# Minibinder variants against molybdenum cofactor cytidylyltransferase

The target is molybdenum cofactor cytidylyltransferase from Hyphomicrobiales.

Target sequence: MGMKVAIAVLAAGRSTRMGSFNKLLSRFGEVPLVQLSITQAIAAGRGPVFLVTGHMADEIREAISGFPVTIVHNSEYASGLSSSIRTALRVIPDDCAGVLIHLADMPLVTEIDIAAISDAFICNEGGVVVRATACGKPGNPVVLPRSLFSELSLLEGDTGARGLIAASEIPVIDVEIGRAASYDVDTPEALEAAGGFRPSR

Starting binder: MIEKIKKEILEHLKFYYETFAKKYPESIQGKIMKGIVAVYKLKLEMAGEDEEELKKILKDLEQYKDEYDKKGLNFKELFKKFLKKQ

The predicted pose of the binder on its target:
């Protein structure tokens, strides 16, 4: 099966609870949150990785310098989540059957999770929406089939794809990944509280 | 019981960090593994005493070792194929 799923890591939003600071530049030990997120997408190995930037785009670009991702800037990032999804859709290669939407502020999502969600999409011939769940409750990431791209391009505001998915007749497959599907970083202190791993015997 | 699982998790993380992240710190592969280890450290911290979450973390880390052992591939070779497609 040679089907590919593009992975769009959304990193465009403002960290309004932190004033002018962008939480994606906070560090988990020595690793910025945005870097933490793209490494999982890259390691999953299911397709090309795109990073959608917006707020503090230059600093985000510097933080992931040298990583094998394609950066796509969303100049409309103040408009909300839908603008970042639309930005990602414009660059998804024709040979990708769908796009996995990964939110950069969700640090518990692993490459194994991304691979499992992508594989569920591939096993269903790309004809489904695949949605991560936390204890049965819908969360992120989500894989959106190419058949939805035209409708997704019309999205507006902060709602993302949830409403479109609910209104569509496309089947939805849930993949349970635990609380990773619902956990986002609210403060840089939560990320810094995870002590370092010391490499000794 | 829980402490044994945590100890095994830490031993896996130490192995992956030392084998890849520490040994190849300037390579893309080493930097990616550093990020992977960082996520699992965060998951371990947040799991606290939740045995079900700890077992899931351990299962994921054992999956990495099994792939390494079974295929005779090091992590470097796995990422080489992916990076070539970028």

Every structure and binding effect described here is computed, and none has been measured.

## Helix 2 and the target surface around F28, V31 and F67

What happens when K31, on the binder's second helix, is shortened by K31S? The variant is predicted to bind much more weakly than the start, which remains the working design. K31 lies against target F67, and with serine there the binder has no reliable placement. Lysine's long hydrocarbon stem can cover part of an aromatic ring, while serine is probably too short and polar to do so.

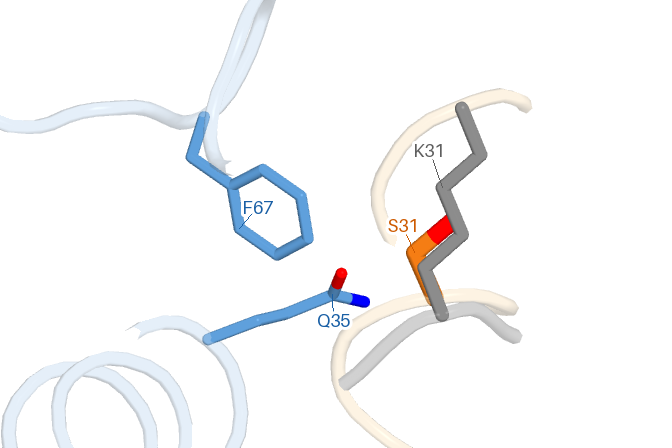
K31S beside target Q35 and F67, with the old side chain in gray, the new one in orange and target residues in blue. The close-ups each come from a single predicted structure, whose polar contacts are dashed; some don't hold up in repeat predictions, and the text doesn't count them.

How does K31H fare together with L42I? Predicted binding is weaker, and neither mutation is kept. H31 still meets target F67. At binder position 42, isoleucine retains leucine's contacts with target F28, L108 and A194 but loses P107. The binder shifts, bringing its H12 and F15 against target I112 and breaking the backbone hydrogen bond from its M46 to target R179. Isoleucine branches closer to the backbone and may fit this nonpolar patch less well, though either mutation could be responsible.

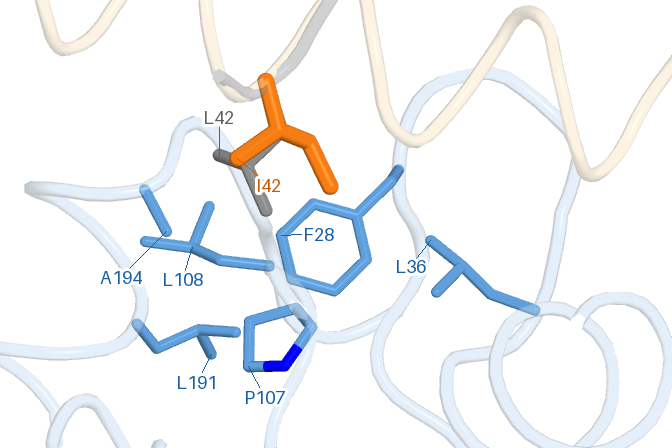
L42I among target F28, L36, P107, L108, L191 and A194.

What does trading a charge for a nonpolar side chain do in K34L? This variant is expected to bind more weakly and is set aside. Binder K34 forms a salt bridge with target E30 and rests against V31, whereas leucine cannot pair with the acid and only grazes V31. As the binder moves, its L42 leaves target P107 and L108, and its K43 loses a hydrogen bond to the L108 backbone. The lysine may help hold the helix in position.

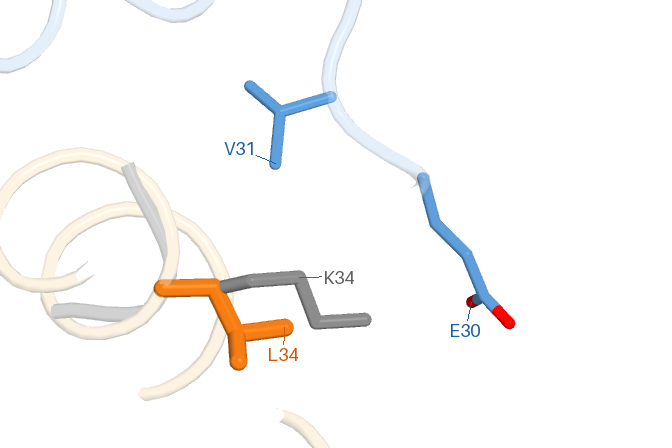
K34L next to target E30 and V31.

## The target surface from L108 to D113

Does reversing a charge on binder helix 4, with K85D, make a difference? Predicted binding is about the same, so the working design stays as it is. Neither side chain keeps a lasting contact with the target. Elsewhere, the salt bridge between binder K56 and target D113 disappears, which suggests that this pair contributes little.

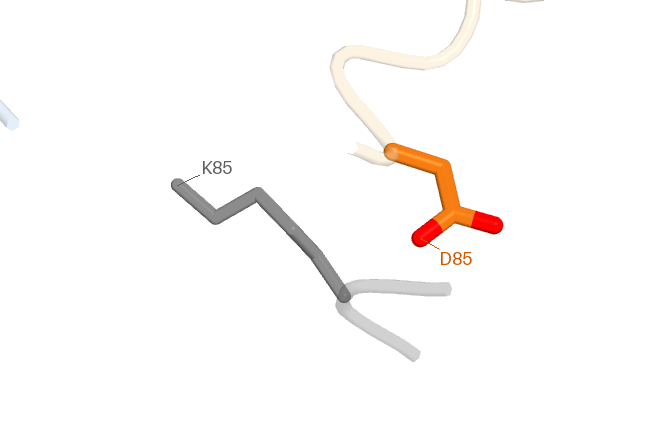
K85D, with no target residue close enough to be drawn.

What if binder K56 itself changes, in a round combining L13F and K56I? The pair is predicted to bind about as tightly as the working design and is not carried forward. Binder position 13 has no stable target contact with either side chain. I56 gives up both the salt bridge to target D113 and the contact with I177. Meanwhile, binder E53 pairs with target R179 and binder A38 meets target V31. These gains may offset the losses, or the original bridge may be worth little, as is common for charges exposed to water.

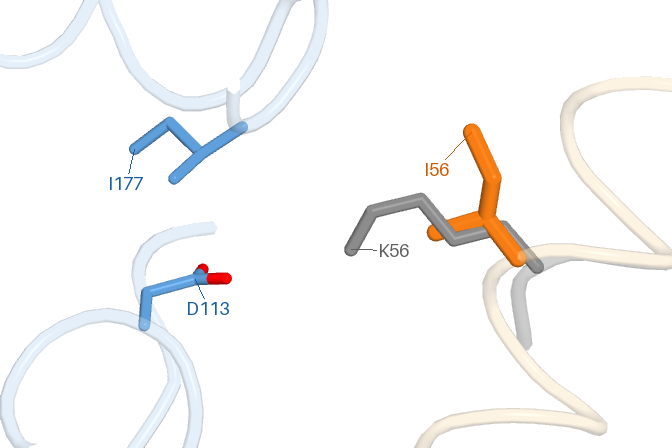
K56I beside target D113 and I177.

What follows from trimming a helix 2 lysine with K43A? Much weaker binding is predicted, and the mutation is dropped. Binder K43 donates a hydrogen bond to the backbone of target L108 while lying along L108 and T110. Alanine's methyl group can supply neither that bond nor that reach, and no dependable complex emerges. This target loop appears to suit a long side chain with a polar tip.

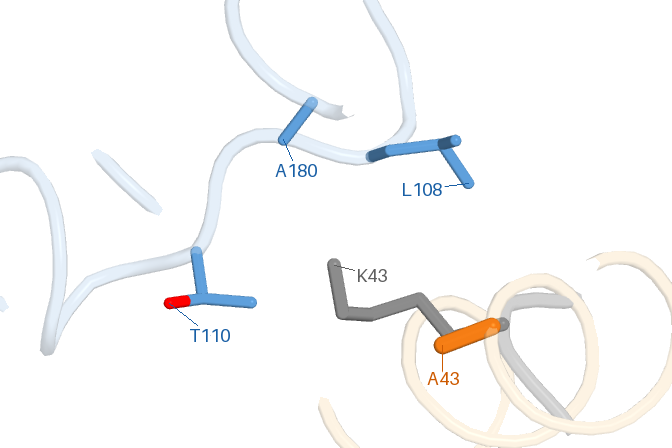
K43A near target L108, T110 and A180.

## Helix 2 and the target helix bearing T39 and Q40

How do two conservative mutations, L13M and I32L, affect the binder? Together they are predicted to make it bind more weakly, so both are left behind. M13, like the leucine it replaces, has no regular partner on the target. Binder I32 touches target T39 and F67, but L32 reaches only T39. The binder also shifts, and its K56 separates from target D113. Lost coverage of F67 is a plausible cause, although this round does not separate the two mutations.

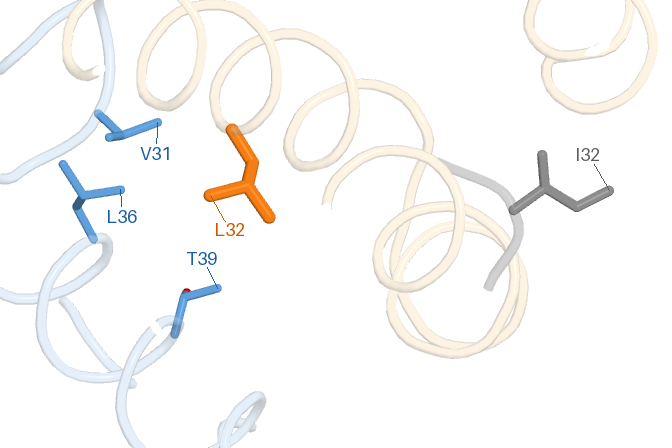
I32L with target V31, L36 and T39.

What comes of the larger side chains in L13Y and G35L? The computed result is far weaker binding, and the working design is unchanged. Binder G35 sits close enough to target Q40 to hydrogen-bond through its backbone, while binder L13 makes no consistent target contact. The variant cannot be placed with confidence. Leucine probably crowds a spot where glycine lets the helices approach closely, but tyrosine could also disturb the binder's own fold.

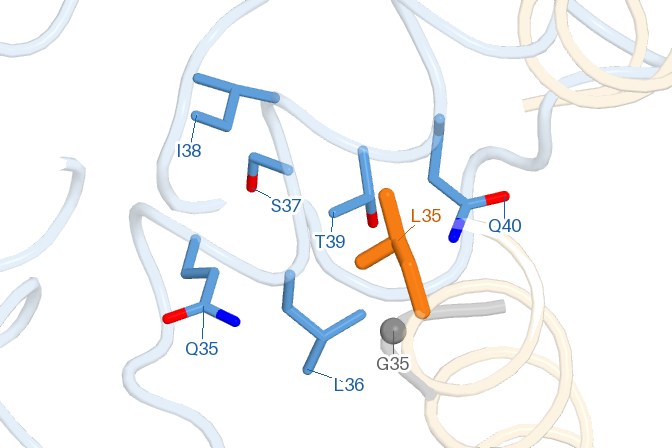
G35L beside target Q35, L36, S37, I38, T39 and Q40.

And what about the small polar side chains of K34N and I36S? This pair is modelled as binding more weakly and is not retained. Binder N34 loses the salt bridge to target E30 and only brushes V31. Binder S36 exchanges isoleucine's contact with target A43 for a hydrogen bond to Q40. The binder resettles with its F20 and Y24 against target I42, and its Y64 loses a hydrogen bond to target E111. Both replacements tried at position 34 give up the same contacts, which points toward a preference for lysine, though S36 may share the cost.

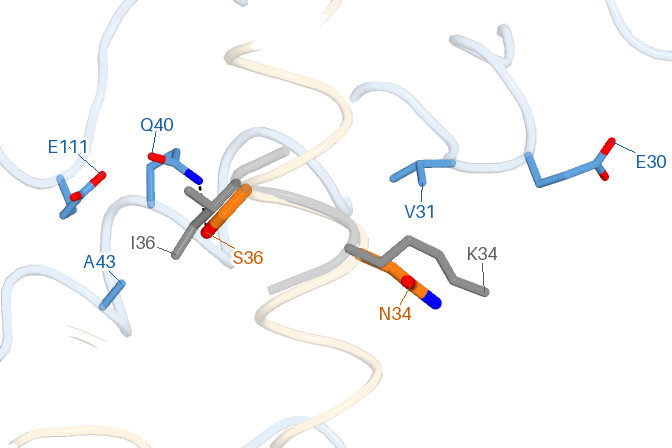
I36S and K34N with target E30, V31, Q40, A43 and E111.

## Helices 2 and 3 around target L108, I112 and F28

What is the effect of Q63L on binder helix 3? The variant is predicted to bind more tightly and becomes the working design. Glutamine and leucine both make only glancing contact with target I112, so the contacts do not explain the gain. Leucine may be a better neighbor for that nonpolar side chain, or it may steady the binder's helix.

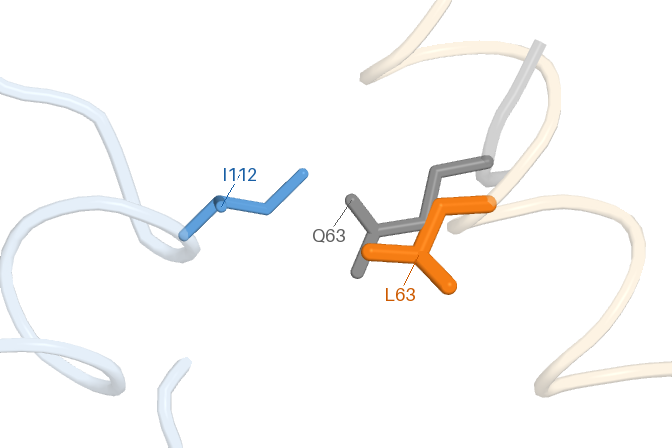
Q63L next to target I112.

With L63 in place, how does the binder respond to K43I and Y64H? It is expected to bind much more weakly, and neither mutation goes forward. In the working design, K43 hydrogen-bonds to the backbone of target L108, and Y64 leans on target E111. The variant has no well-defined position on the target. Isoleucine's side chain cannot donate a hydrogen bond, so the result agrees with K43A, although Y64H may contribute.

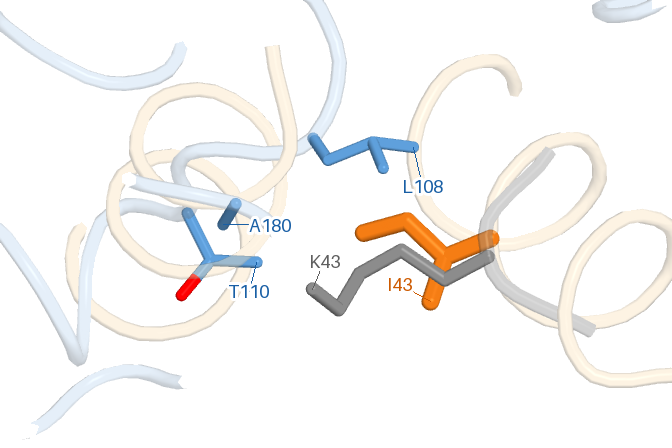
K43I near target L108, T110 and A180.

What happens if two binder neighbors exchange side chains, through L42K and K43L? Predicted binding is far weaker, so the exchange is discarded. No trustworthy arrangement of the complex is found. Binder L42 normally nestles among target F28, P107, L108 and A194, a nonpolar setting with no acid to balance a lysine. At the same time, L43 lacks the amine that bonds to the target backbone. The placement of these two chemistries seems to matter, since the overall composition is unchanged.

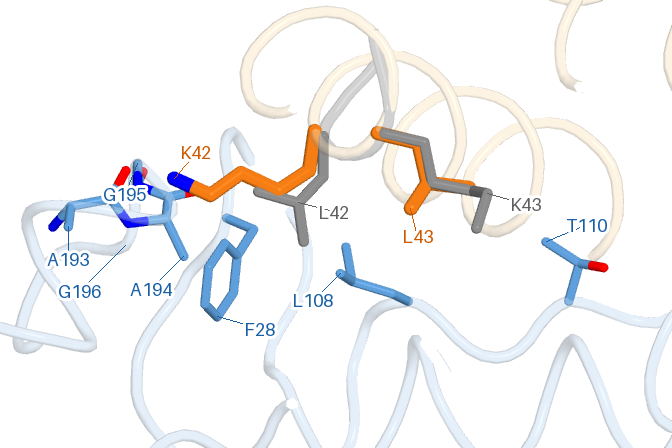
L42K and K43L with target F28, L108, T110 and A193 through G196.

How do A38V and Y64M perform together? The binder is predicted to bind more tightly, and both join L63 in the working design. Where binder A38 touches target V31, V38 reaches F28 and L36. Binder M64 keeps tyrosine's contact with target E111 and adds I112. Binder K56 also meets target I177, but binder L42 slips away from target P107 and L108, and binder D60 approaches the like charge of target D113. Better nonpolar contact plausibly outweighs these drawbacks, though neither mutation can be credited alone.

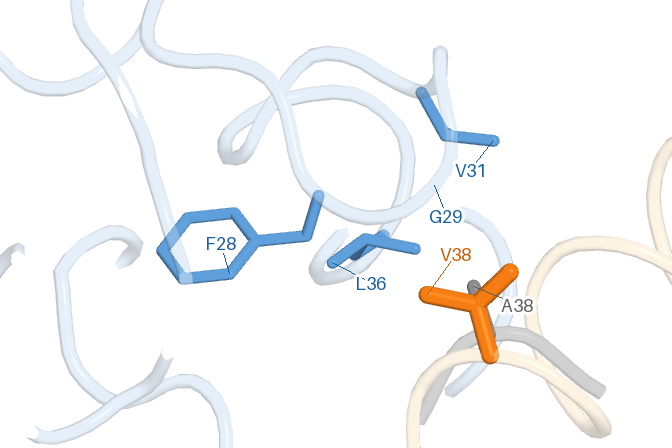
A38V among target F28, G29, V31 and L36.

## The margins of the interface

What does adding a hydroxyl on binder helix 4, with F79Y, do? Tighter binding is predicted, and Y79 enters the working design. Neither ring has a sustained contact with the target. Elsewhere, binder K71 gains a hydrogen bond to the backbone of target A43, while binder K70 comes near another positive charge, target R46. The effect is presumably indirect, and these mixed changes do not settle its cause.

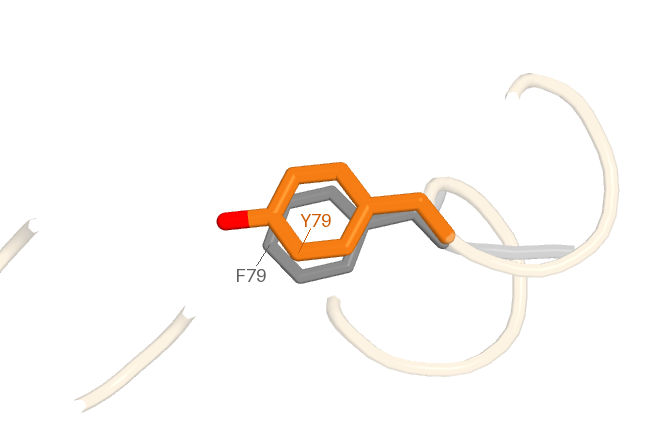
F79Y, with no target residue near enough to appear.

What about removing a charge from binder helix 2 with K41Q? This variant is predicted to bind much more weakly, so the working design keeps K41. Neither lysine nor glutamine holds a steady contact with the target, yet the binder takes up a different pose. Direct contacts offer no explanation. K41 might support the binder's own structure or its charge balance.

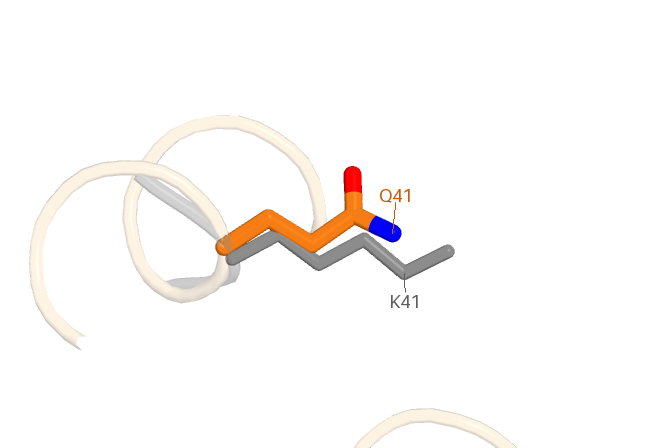
K41Q, with no target residue within drawing range.

## What this target wants from a binder

The best design overall carries A38V, Q63L, Y64M and F79Y. It is predicted to bind much more tightly than the start, and its interface is modelled with confidence.

Final binder: MIEKIKKEILEHLKFYYETFAKKYPESIQGKIMKGIVVVYKLKLEMAGEDEEELKKILKDLELMKDEYDKKGLNFKELYKKFLKKQ

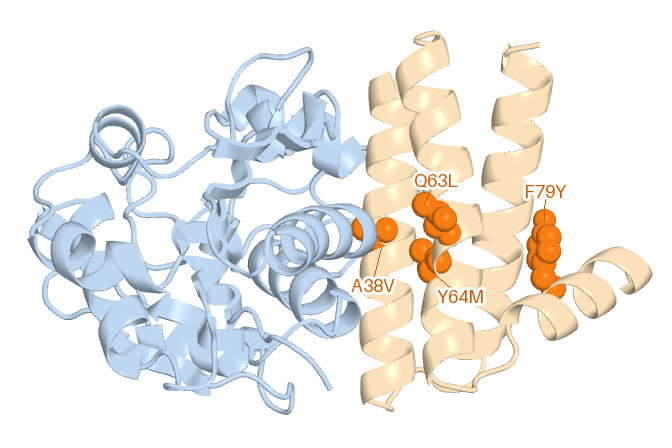
The whole final complex, with the target in pale blue, the binder in pale orange and the side chains that differ from the start as orange spheres.

The predictions favor an interface carried by binder helix 2. At one end, the long stem of K31 and the branched I32 cover target F67. Lysine is preferred at binder position 34, beside target V31, although its salt bridge to E30 is absent from the final model. In the middle, binder G35 leaves room for target Q40, and the compact nonpolar V38 and V39 meet target L36. Farther along, binder L42 fits against target P107, L108 and A194, binder K43 bonds to the L108 backbone, and binder M46 reaches target L108 and Y183.

On helix 3, the predictions favor leucine at position 63, against target I112. Binder M64 is less certain, since it arrives with V38 and has no steady contact in the final model. The salt bridge from binder K56 appears dispensable. Away from direct contact, the binder does better with Y79 and K41, for reasons that remain unclear.

The changes to avoid in the binder, according to these predictions, are serine at position 31, glutamine at 41 and loss of the lysine at 34 or 43. Bulk at 35, a charge or altered branching at 42, leucine at 32 and serine at 36 also look unfavorable, though that evidence comes only from paired mutations.